# Reading a nanobody interface on a MafI family immunity protein

A glutamate projects from a helix of the target, a MafI family immunity protein from Tsukamurella, toward the second binding loop (CDR2) of a nanobody. All structures and binding effects here are computed, not measured, so they may be mistaken.

Target sequence: MTDNHPDRPLPVVRRELRIERAIIALTAHGYVGDSYAAGQAFADLAAEEPSLLEVFPTLLWALQRLPRGVGEPTELRDRLTTLYAIPDEGADDA

Starting nanobody: QVQLQESGGGLVQAGGSLRLSCTTSGLISTIRSVSWFRQAPGEEREFVGAIGTRFGSTDYADSVKGRFTISRDNAKNTFYLQMNSLKTEDTAVYYCAAIVLDLSSPSGLSTYWGQGTQVTVSS

Co-folded model of the target and the binder:
Amino acid sequence: MTDNHPDRPLPVVRRELRIERAIIALTAHGYVGDSYAAGQAFADLAAEEPSLLEVFPTLLWALQRLPRGVGEPTELRDRLTTLYAIPDEGADDA
Amino acid sequence: QVQLQESGGGLVQAGGSLRLSCTTSGLISTIRSVSWFRQAPGEEREFVGAIGTRFGSTDYADSVKGRFTISRDNAKNTFYLQMNSLKTEDTAVYYCAAIVLDLSSPSGLSTYWGQGTQVTVSS
Repeated sequence: MTDNHPDRPLPVVRRELRIERAIIALTAHGYVGDSYAAGQAFADLAAEEPSLLEVFPTLLWALQRLPRGVGEPTELRDRLTTLYAIPDEGADDA
Repeated sequence: QVQLQESGGGLVQAGGSLRLSCTTSGLISTIRSVSWFRQAPGEEREFVGAIGTRFGSTDYADSVKGRFTISRDNAKNTFYLQMNSLKTEDTAVYYCAAIVLDLSSPSGLSTYWGQGTQVTVSS
């Protein structure tokens, strides 16, 4: 039986969260020119083997929230802070 | 803040079908999972199934697989539990719960519950 703890996302939901954070990290790091961090985010995303349908809505969301001039991608960074606080149990399928 | 309200419960004969609704409001864009639980009198609350809100991934308790289906209507901010081939053992109060992103939580997540809706399956 799948783990049913009400405060802990199911494995299928945890994968969705990892994809979300990878896309947002890729977008935010790429925007500020941190190619190394963007490359790491891309590797994290690629490890999930997402479909294009799993990528596009989050990518569009992130692009729409980039600054239109000088500025920091603060909304993306706030979302990343929240997503990175979630404990990473991604490899545990027992 | 997220609020959940279940509806659609009632009395149904064994073998019948019923659809429950979980209507969400408040900061609904923060929701990442909606789950259904049930509790029969004298029993502990039991997981029924869940849906992830980003891609619609689902999982179900073994006792309901093939009979229950979770779906979503984004225009109405509502999640559904379609219950088919109902059995008397499905009699319970059904609750929906949402796991949401929460920057103020140490785990990045918070859980919100509805108040429950009664489902009674008669033989």

That glutamate is the target's Glu16. Numbering runs sequentially along each chain and follows no antibody scheme. Every step makes substitutions in the template, the best nanobody so far.

## Step 1: R32N, G52P, D59Y

Q: What do R32N in CDR1 and G52P and D59Y in CDR2 do?

A: They are predicted to weaken binding greatly, leaving no reliable pose. Binder Arg32 forms a salt bridge with target Glu20, which neutral asparagine cannot replace. Gly52 and Asp59 only graze the target, though proline could distort their loop.

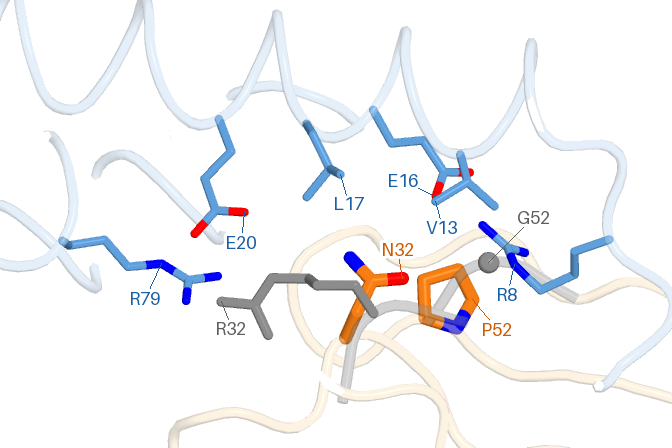
R32N and G52P near target Glu16 and Glu20, with old side chains gray, new ones orange and target residues blue. Dashes in these pictures mark polar contacts in a single prediction; the discussion ignores those that don't recur across predictions.

## Step 2: R32Y, L101M

Q: How does R32Y fare with L101M in CDR3?

A: This variant is expected to be a much weaker binder, with an uncertain placement. Tyrosine gives up the charge facing target Glu20. Methionine keeps position 101 hydrophobic, where leucine rests against target Arg79, Thr82 and Leu83, so the lost charge is the likelier cause.

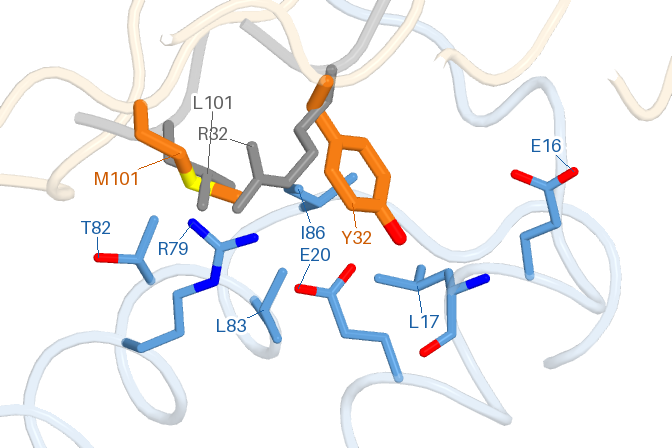
R32Y and L101M near target Glu20, Arg79 and Leu83.

## Step 3: D59N, L101Y, L109I

Q: What follows from D59N, L101Y and L109I?

A: The trio is predicted to be very harmful, and no dependable complex emerges. Tyrosine may be too bulky at 101, and isoleucine reshapes a side chain lying against target Pro9 and Ile86.

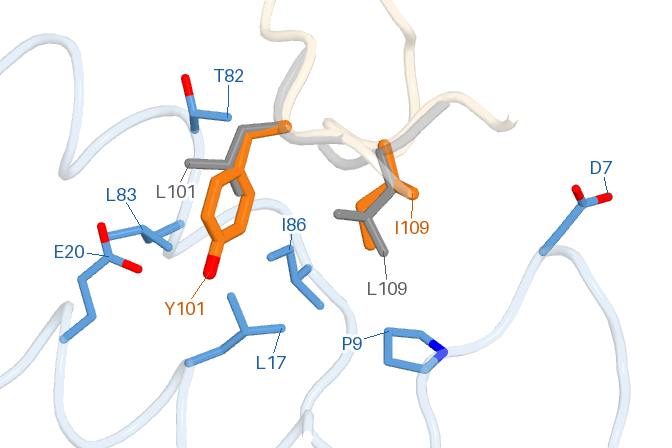
L101Y and L109I overlaid on the template's pose, near target Pro9, Leu83 and Ile86.

## Step 4: G52R, R54L, D102N

Q: How does the nanobody take G52R, R54L and D102N?

A: Predicted binding weakens sharply, and the pose becomes doubtful. Leucine cannot reproduce binder Arg54's salt bridge to target Glu20 or its hydrogen bond to target Thr58. Arginine at 52 may also crowd the helix.

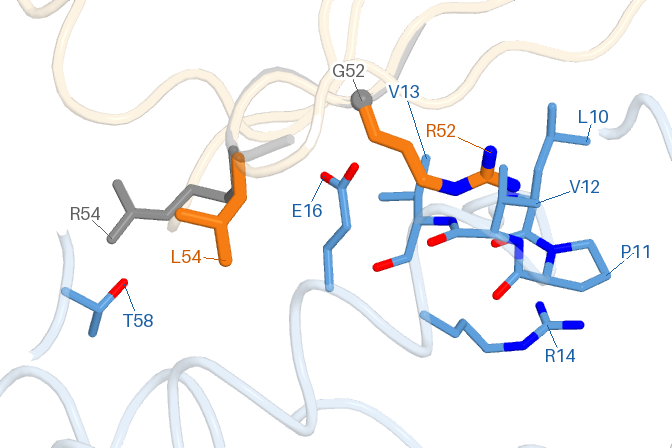
R54L and G52R overlaid on the template's pose, near target Val13, Glu16 and Thr58.

## Step 5: R54Y, F55N

Q: What about the neighbouring substitutions R54Y and F55N?

A: A far weaker binder is expected, with no trustworthy placement. Position 54 loses its charge, while small, polar asparagine replaces a ring that covers target Glu16, Ile19 and Glu54. Either could matter.

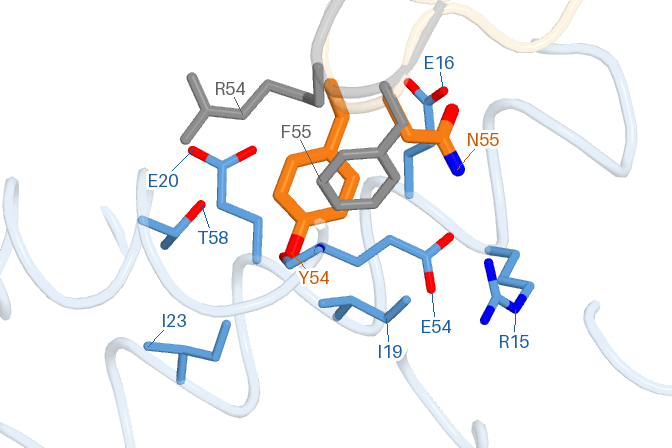
R54Y and F55N overlaid on the template's pose, near target Glu16, Ile19 and Glu20.

## Step 6: R32Y, A50L

Q: What happens when R32Y accompanies A50L?

A: The pair is predicted to weaken binding greatly, and the pose is unresolved. Again a salt bridge to target Glu20 is forfeited, and leucine may not fit where binder Ala50 meets target Leu10.

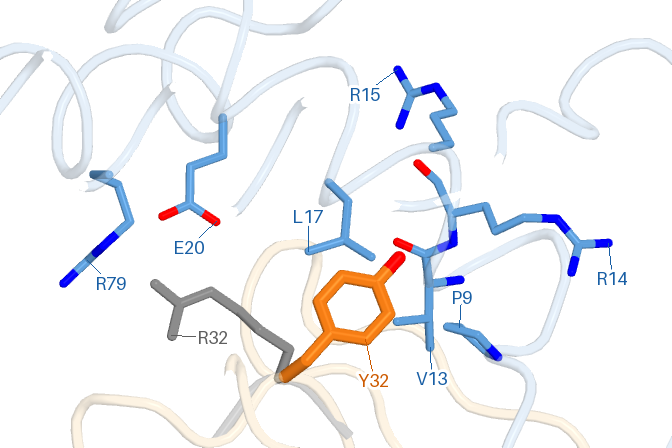
R32Y overlaid on the template's pose, near target Leu17, Glu20 and Arg79.

## Step 7: T53A, I99M, L101M

Q: What do T53A, I99M and L101M do together?

A: They are predicted to strengthen binding greatly, and this variant becomes the template. Binder Ala53 makes a backbone hydrogen bond to target Glu16, which threonine only brushed. Position 99 moves from target Pro9 to Leu10 and Val13, and 101 leaves Arg79 and Thr82 to lie against Leu83 and Ile86. Flexible methionines plausibly follow this hydrophobic surface better than branched side chains.

Binder Phe55 also extends to target Glu20, Ile23 and Thr58, while binder Arg54 loses its hydrogen bond to Thr58 and its packing against Glu16.

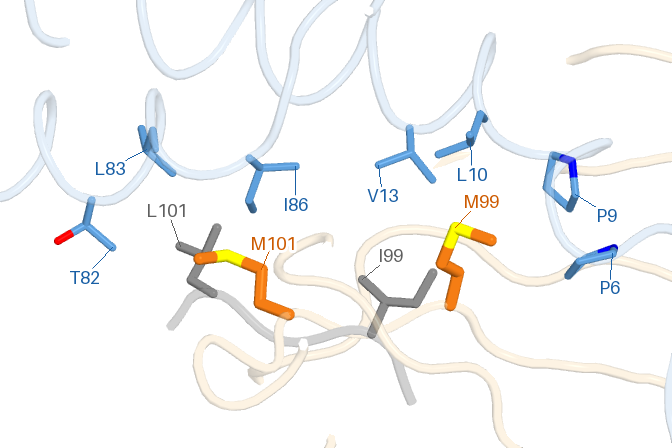
L101M and I99M near target Leu10, Val13, Leu83 and Ile86.

## Step 8: S33N, R54K, S57I

Q: How do S33N, R54K and S57I compare with the new template?

A: They are predicted to be very harmful, leaving no credible pose. Lysine keeps the charge and Ser33 is peripheral. Suspicion falls on isoleucine, which lacks a hydroxyl where binder Ser57 hydrogen-bonds to target Arg15 and Glu16.

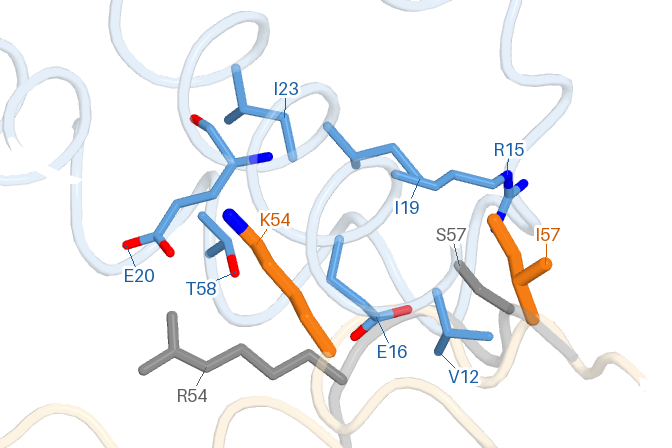
S57I and R54K overlaid on the template's pose, near target Arg15, Glu16 and Glu20.

## Step 9: M99I, M101I, S107T

Q: What comes of M99I, M101I and S107T in CDR3?

A: Expect a much weaker binder, whose placement is unsure. Stiffer isoleucines may miss the methionines' contacts with target Leu10, Val13, Leu83 and Ile86. Binder Ser107 only skims the target.

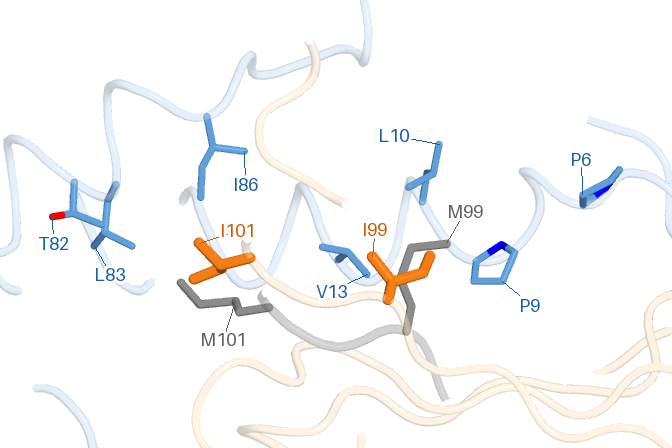
M99I and M101I near target Leu10, Val13 and Ile86.

## Step 10: G52S, G108L

Q: What if two glycines change, through G52S and G108L?

A: Binding is predicted to weaken greatly, without a settled pose. Both glycines make little contact, so the interface does not explain this. The loops may need their flexibility or small size.

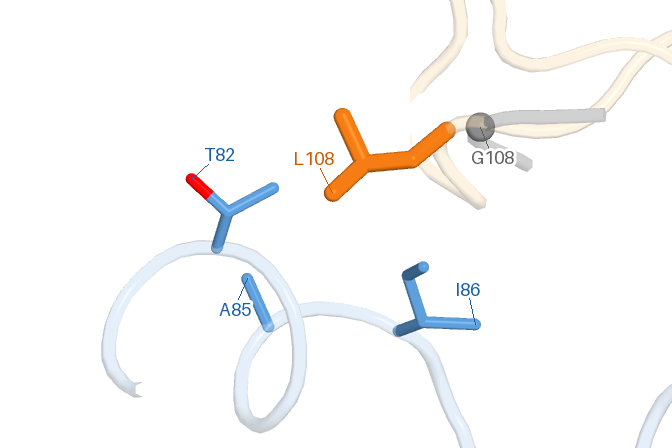
G108L near target Thr82, Ala85 and Ile86.

## Step 11: R32F, S35P, S107G

Q: Where do R32F, S35P and S107G lead?

A: To a much weaker expected binder that cannot be placed reliably. Phenylalanine removes a salt bridge to target Glu20, and proline at 35 may disrupt a strand of the nanobody.

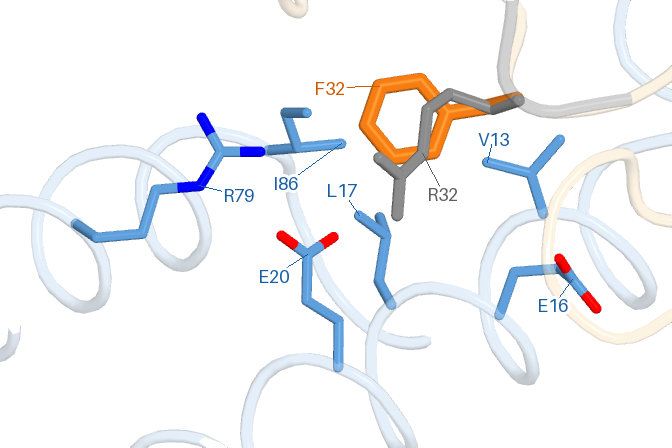
R32F overlaid on the template's pose, near target Val13, Glu20 and Arg79.

## Step 12: S35N, F55M

Q: What is the effect of S35N with F55M?

A: It is predicted to be very harmful, and the pose is uncertain. Methionine is hydrophobic but may not match Phe55's broad, flat contact with target Ile19, Ile23 and their neighbours. Asparagine at 35, near target Pro9, could contribute.

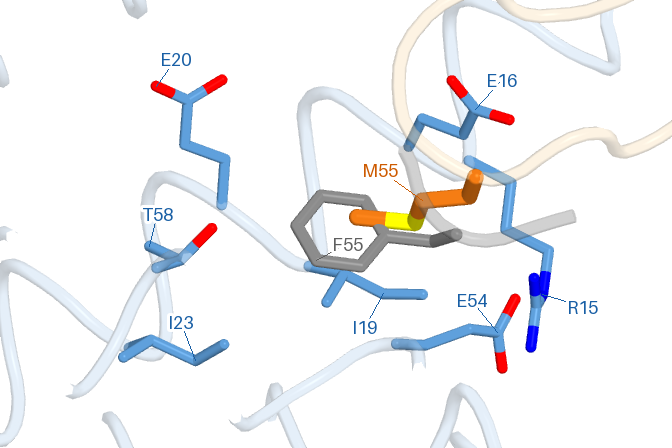
F55M near target Ile19, Ile23 and Thr58.

## Step 13: R54P, L103F

Q: How do R54P and L103F fare?

A: They are predicted to weaken binding severely, with no convincing complex. Proline lacks both the charge for target Glu20 and a backbone NH to offer Glu16. Phenylalanine adds bulk beside target Thr82.

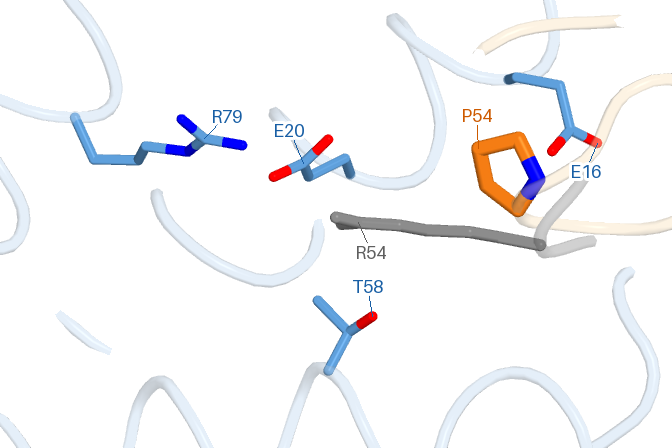
R54P overlaid on the template's pose, near target Glu16 and Glu20.

## Step 14: A53L, G56R

Q: What do A53L and G56R bring to CDR2?

A: A far weaker binder is expected, its pose in doubt. Both original residues hydrogen-bond to target Glu16 through their backbone, and larger side chains may push the loop out of position.

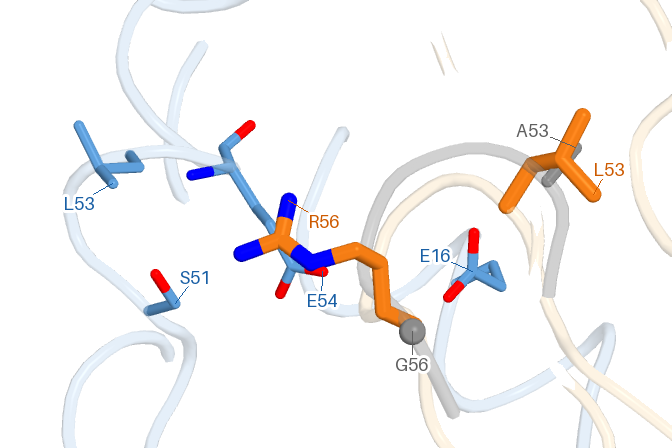
G56R and A53L overlaid on the template's pose, near target Glu16 and Glu54.

## Step 15: G56Y, T58W

Q: And the aromatic pair G56Y and T58W?

A: The prediction is much weaker binding, with no dependable placement. Replacing binder Gly56 may again disturb the turn around target Glu16. Binder Thr58 only grazes target Val12, so tryptophan's role is unclear.

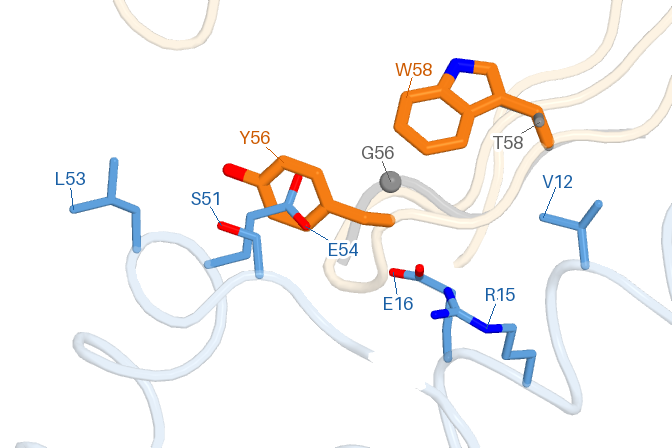
G56Y and T58W overlaid on the template's pose, near target Val12, Arg15 and Glu16.

## Step 16: S33I, F55N, S57H

Q: What results from S33I, F55N and S57H?

A: The set is predicted to be very harmful, leaving the complex ill-defined. Position 55 loses its ring, and histidine may be too large for serine's place among target Val12, Arg15 and Glu16.

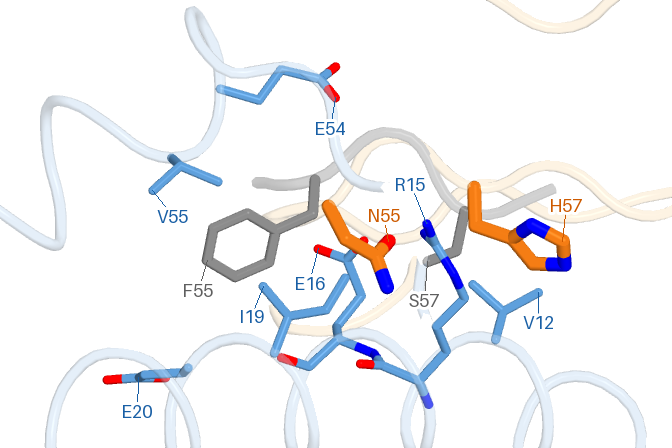
F55N and S57H overlaid on the template's pose, near target Arg15, Glu16 and Ile19.

## Step 17: M99I, M101L

Q: What happens when M99I and M101L restore the starting residues?

A: This is expected to be a much weaker binder than the template. Binder Ile99 still reaches target Leu10 and Val13 and adds Pro9, but Leu101 keeps Ile86 and loses Leu83. Binder Ala53 loses its bond to target Glu16, and Phe55 withdraws from target Ile23 and Thr58. New contacts from binder Ala50 to target Pro9 and binder Tyr60 to target Arg8 apparently do not compensate.

Only T53A remains from step 7, so that predicted gain depends on one or both methionines.

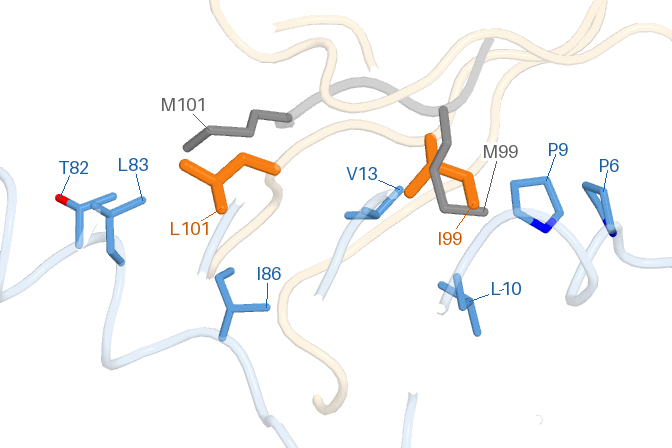
M99I and M101L near target Pro9, Val13, Leu83 and Ile86.

## Step 18: R54K, M101E

Q: How does R54K fare alongside M101E?

A: The pair is predicted to be helpful and becomes the template. Binder Lys54 retains arginine's backbone bond to target Glu16 and salt bridge to Glu20. Binder Glu101 gives up target Leu83 but keeps Ile86 and forms a salt bridge with Arg79, while binder Glu44 gains contact with target Asn4.

Target Arg79 lies near the binder's positive residues 32 and 54, so a negative charge plausibly helps here despite the nearby Glu20. Neither substitution is tested alone.

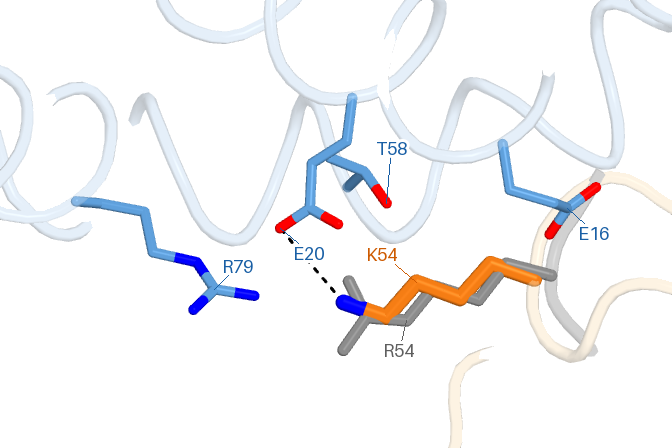
R54K near target Glu16, Glu20 and Arg79.

## Step 19: S35I, F55N, L109F

Q: What do S35I, F55N and L109F do?

A: They are predicted to weaken binding greatly, and no reliable pose remains. Asparagine again replaces the ring at 55. The other substitutions add bulk where binder Ser35 meets target Pro9 and Leu109 meets target Val13 and Ile86.

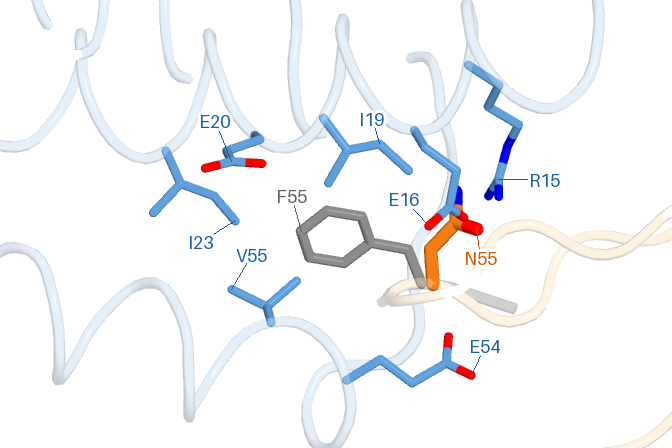
F55N overlaid on the template's pose, near target Ile19, Ile23 and Glu54.

## What this target wants

The best design comes from step 18 and carries T53A, R54K, I99M and L101E relative to the start. It is expected to be a much stronger binder, and its interface is modelled with confidence.

Final nanobody: QVQLQESGGGLVQAGGSLRLSCTTSGLISTIRSVSWFRQAPGEEREFVGAIGAKFGSTDYADSVKGRFTISRDNAKNTFYLQMNSLKTEDTAVYYCAAMVEDLSSPSGLSTYWGQGTQVTVSS

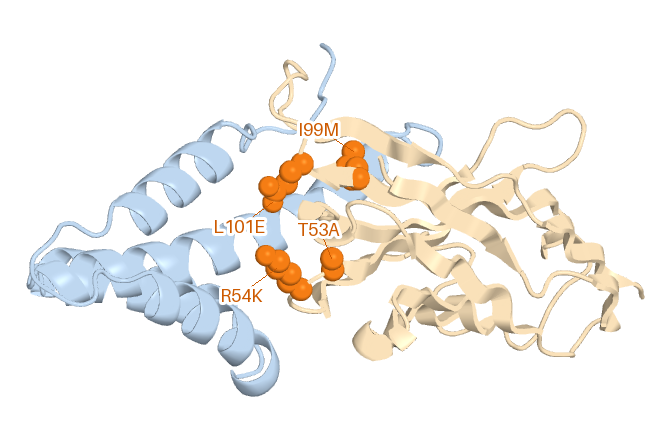
The final complex, with the target pale blue, the binder pale orange and side chains that differ from the start as orange spheres.

The predictions favor a CDR2 whose backbone, from 53 to 57, hydrogen-bonds to target Glu16, with small residues at 52, 53 and 56 and serine at 57. They favor phenylalanine at 55 against target Ile19 and Ile23, and positive side chains at 32 and 54 facing target Glu20. In CDR3, they favor methionine at 99 over target Leu10 and Val13, leucine at 109 against Ile86, and glutamate at 101 paired with Arg79.

They disfavor removing those positive charges, replacing the ring at 55, and putting proline or extra bulk into CDR2's tight turn. Because substitutions always come in groups, each single-position preference remains an inference.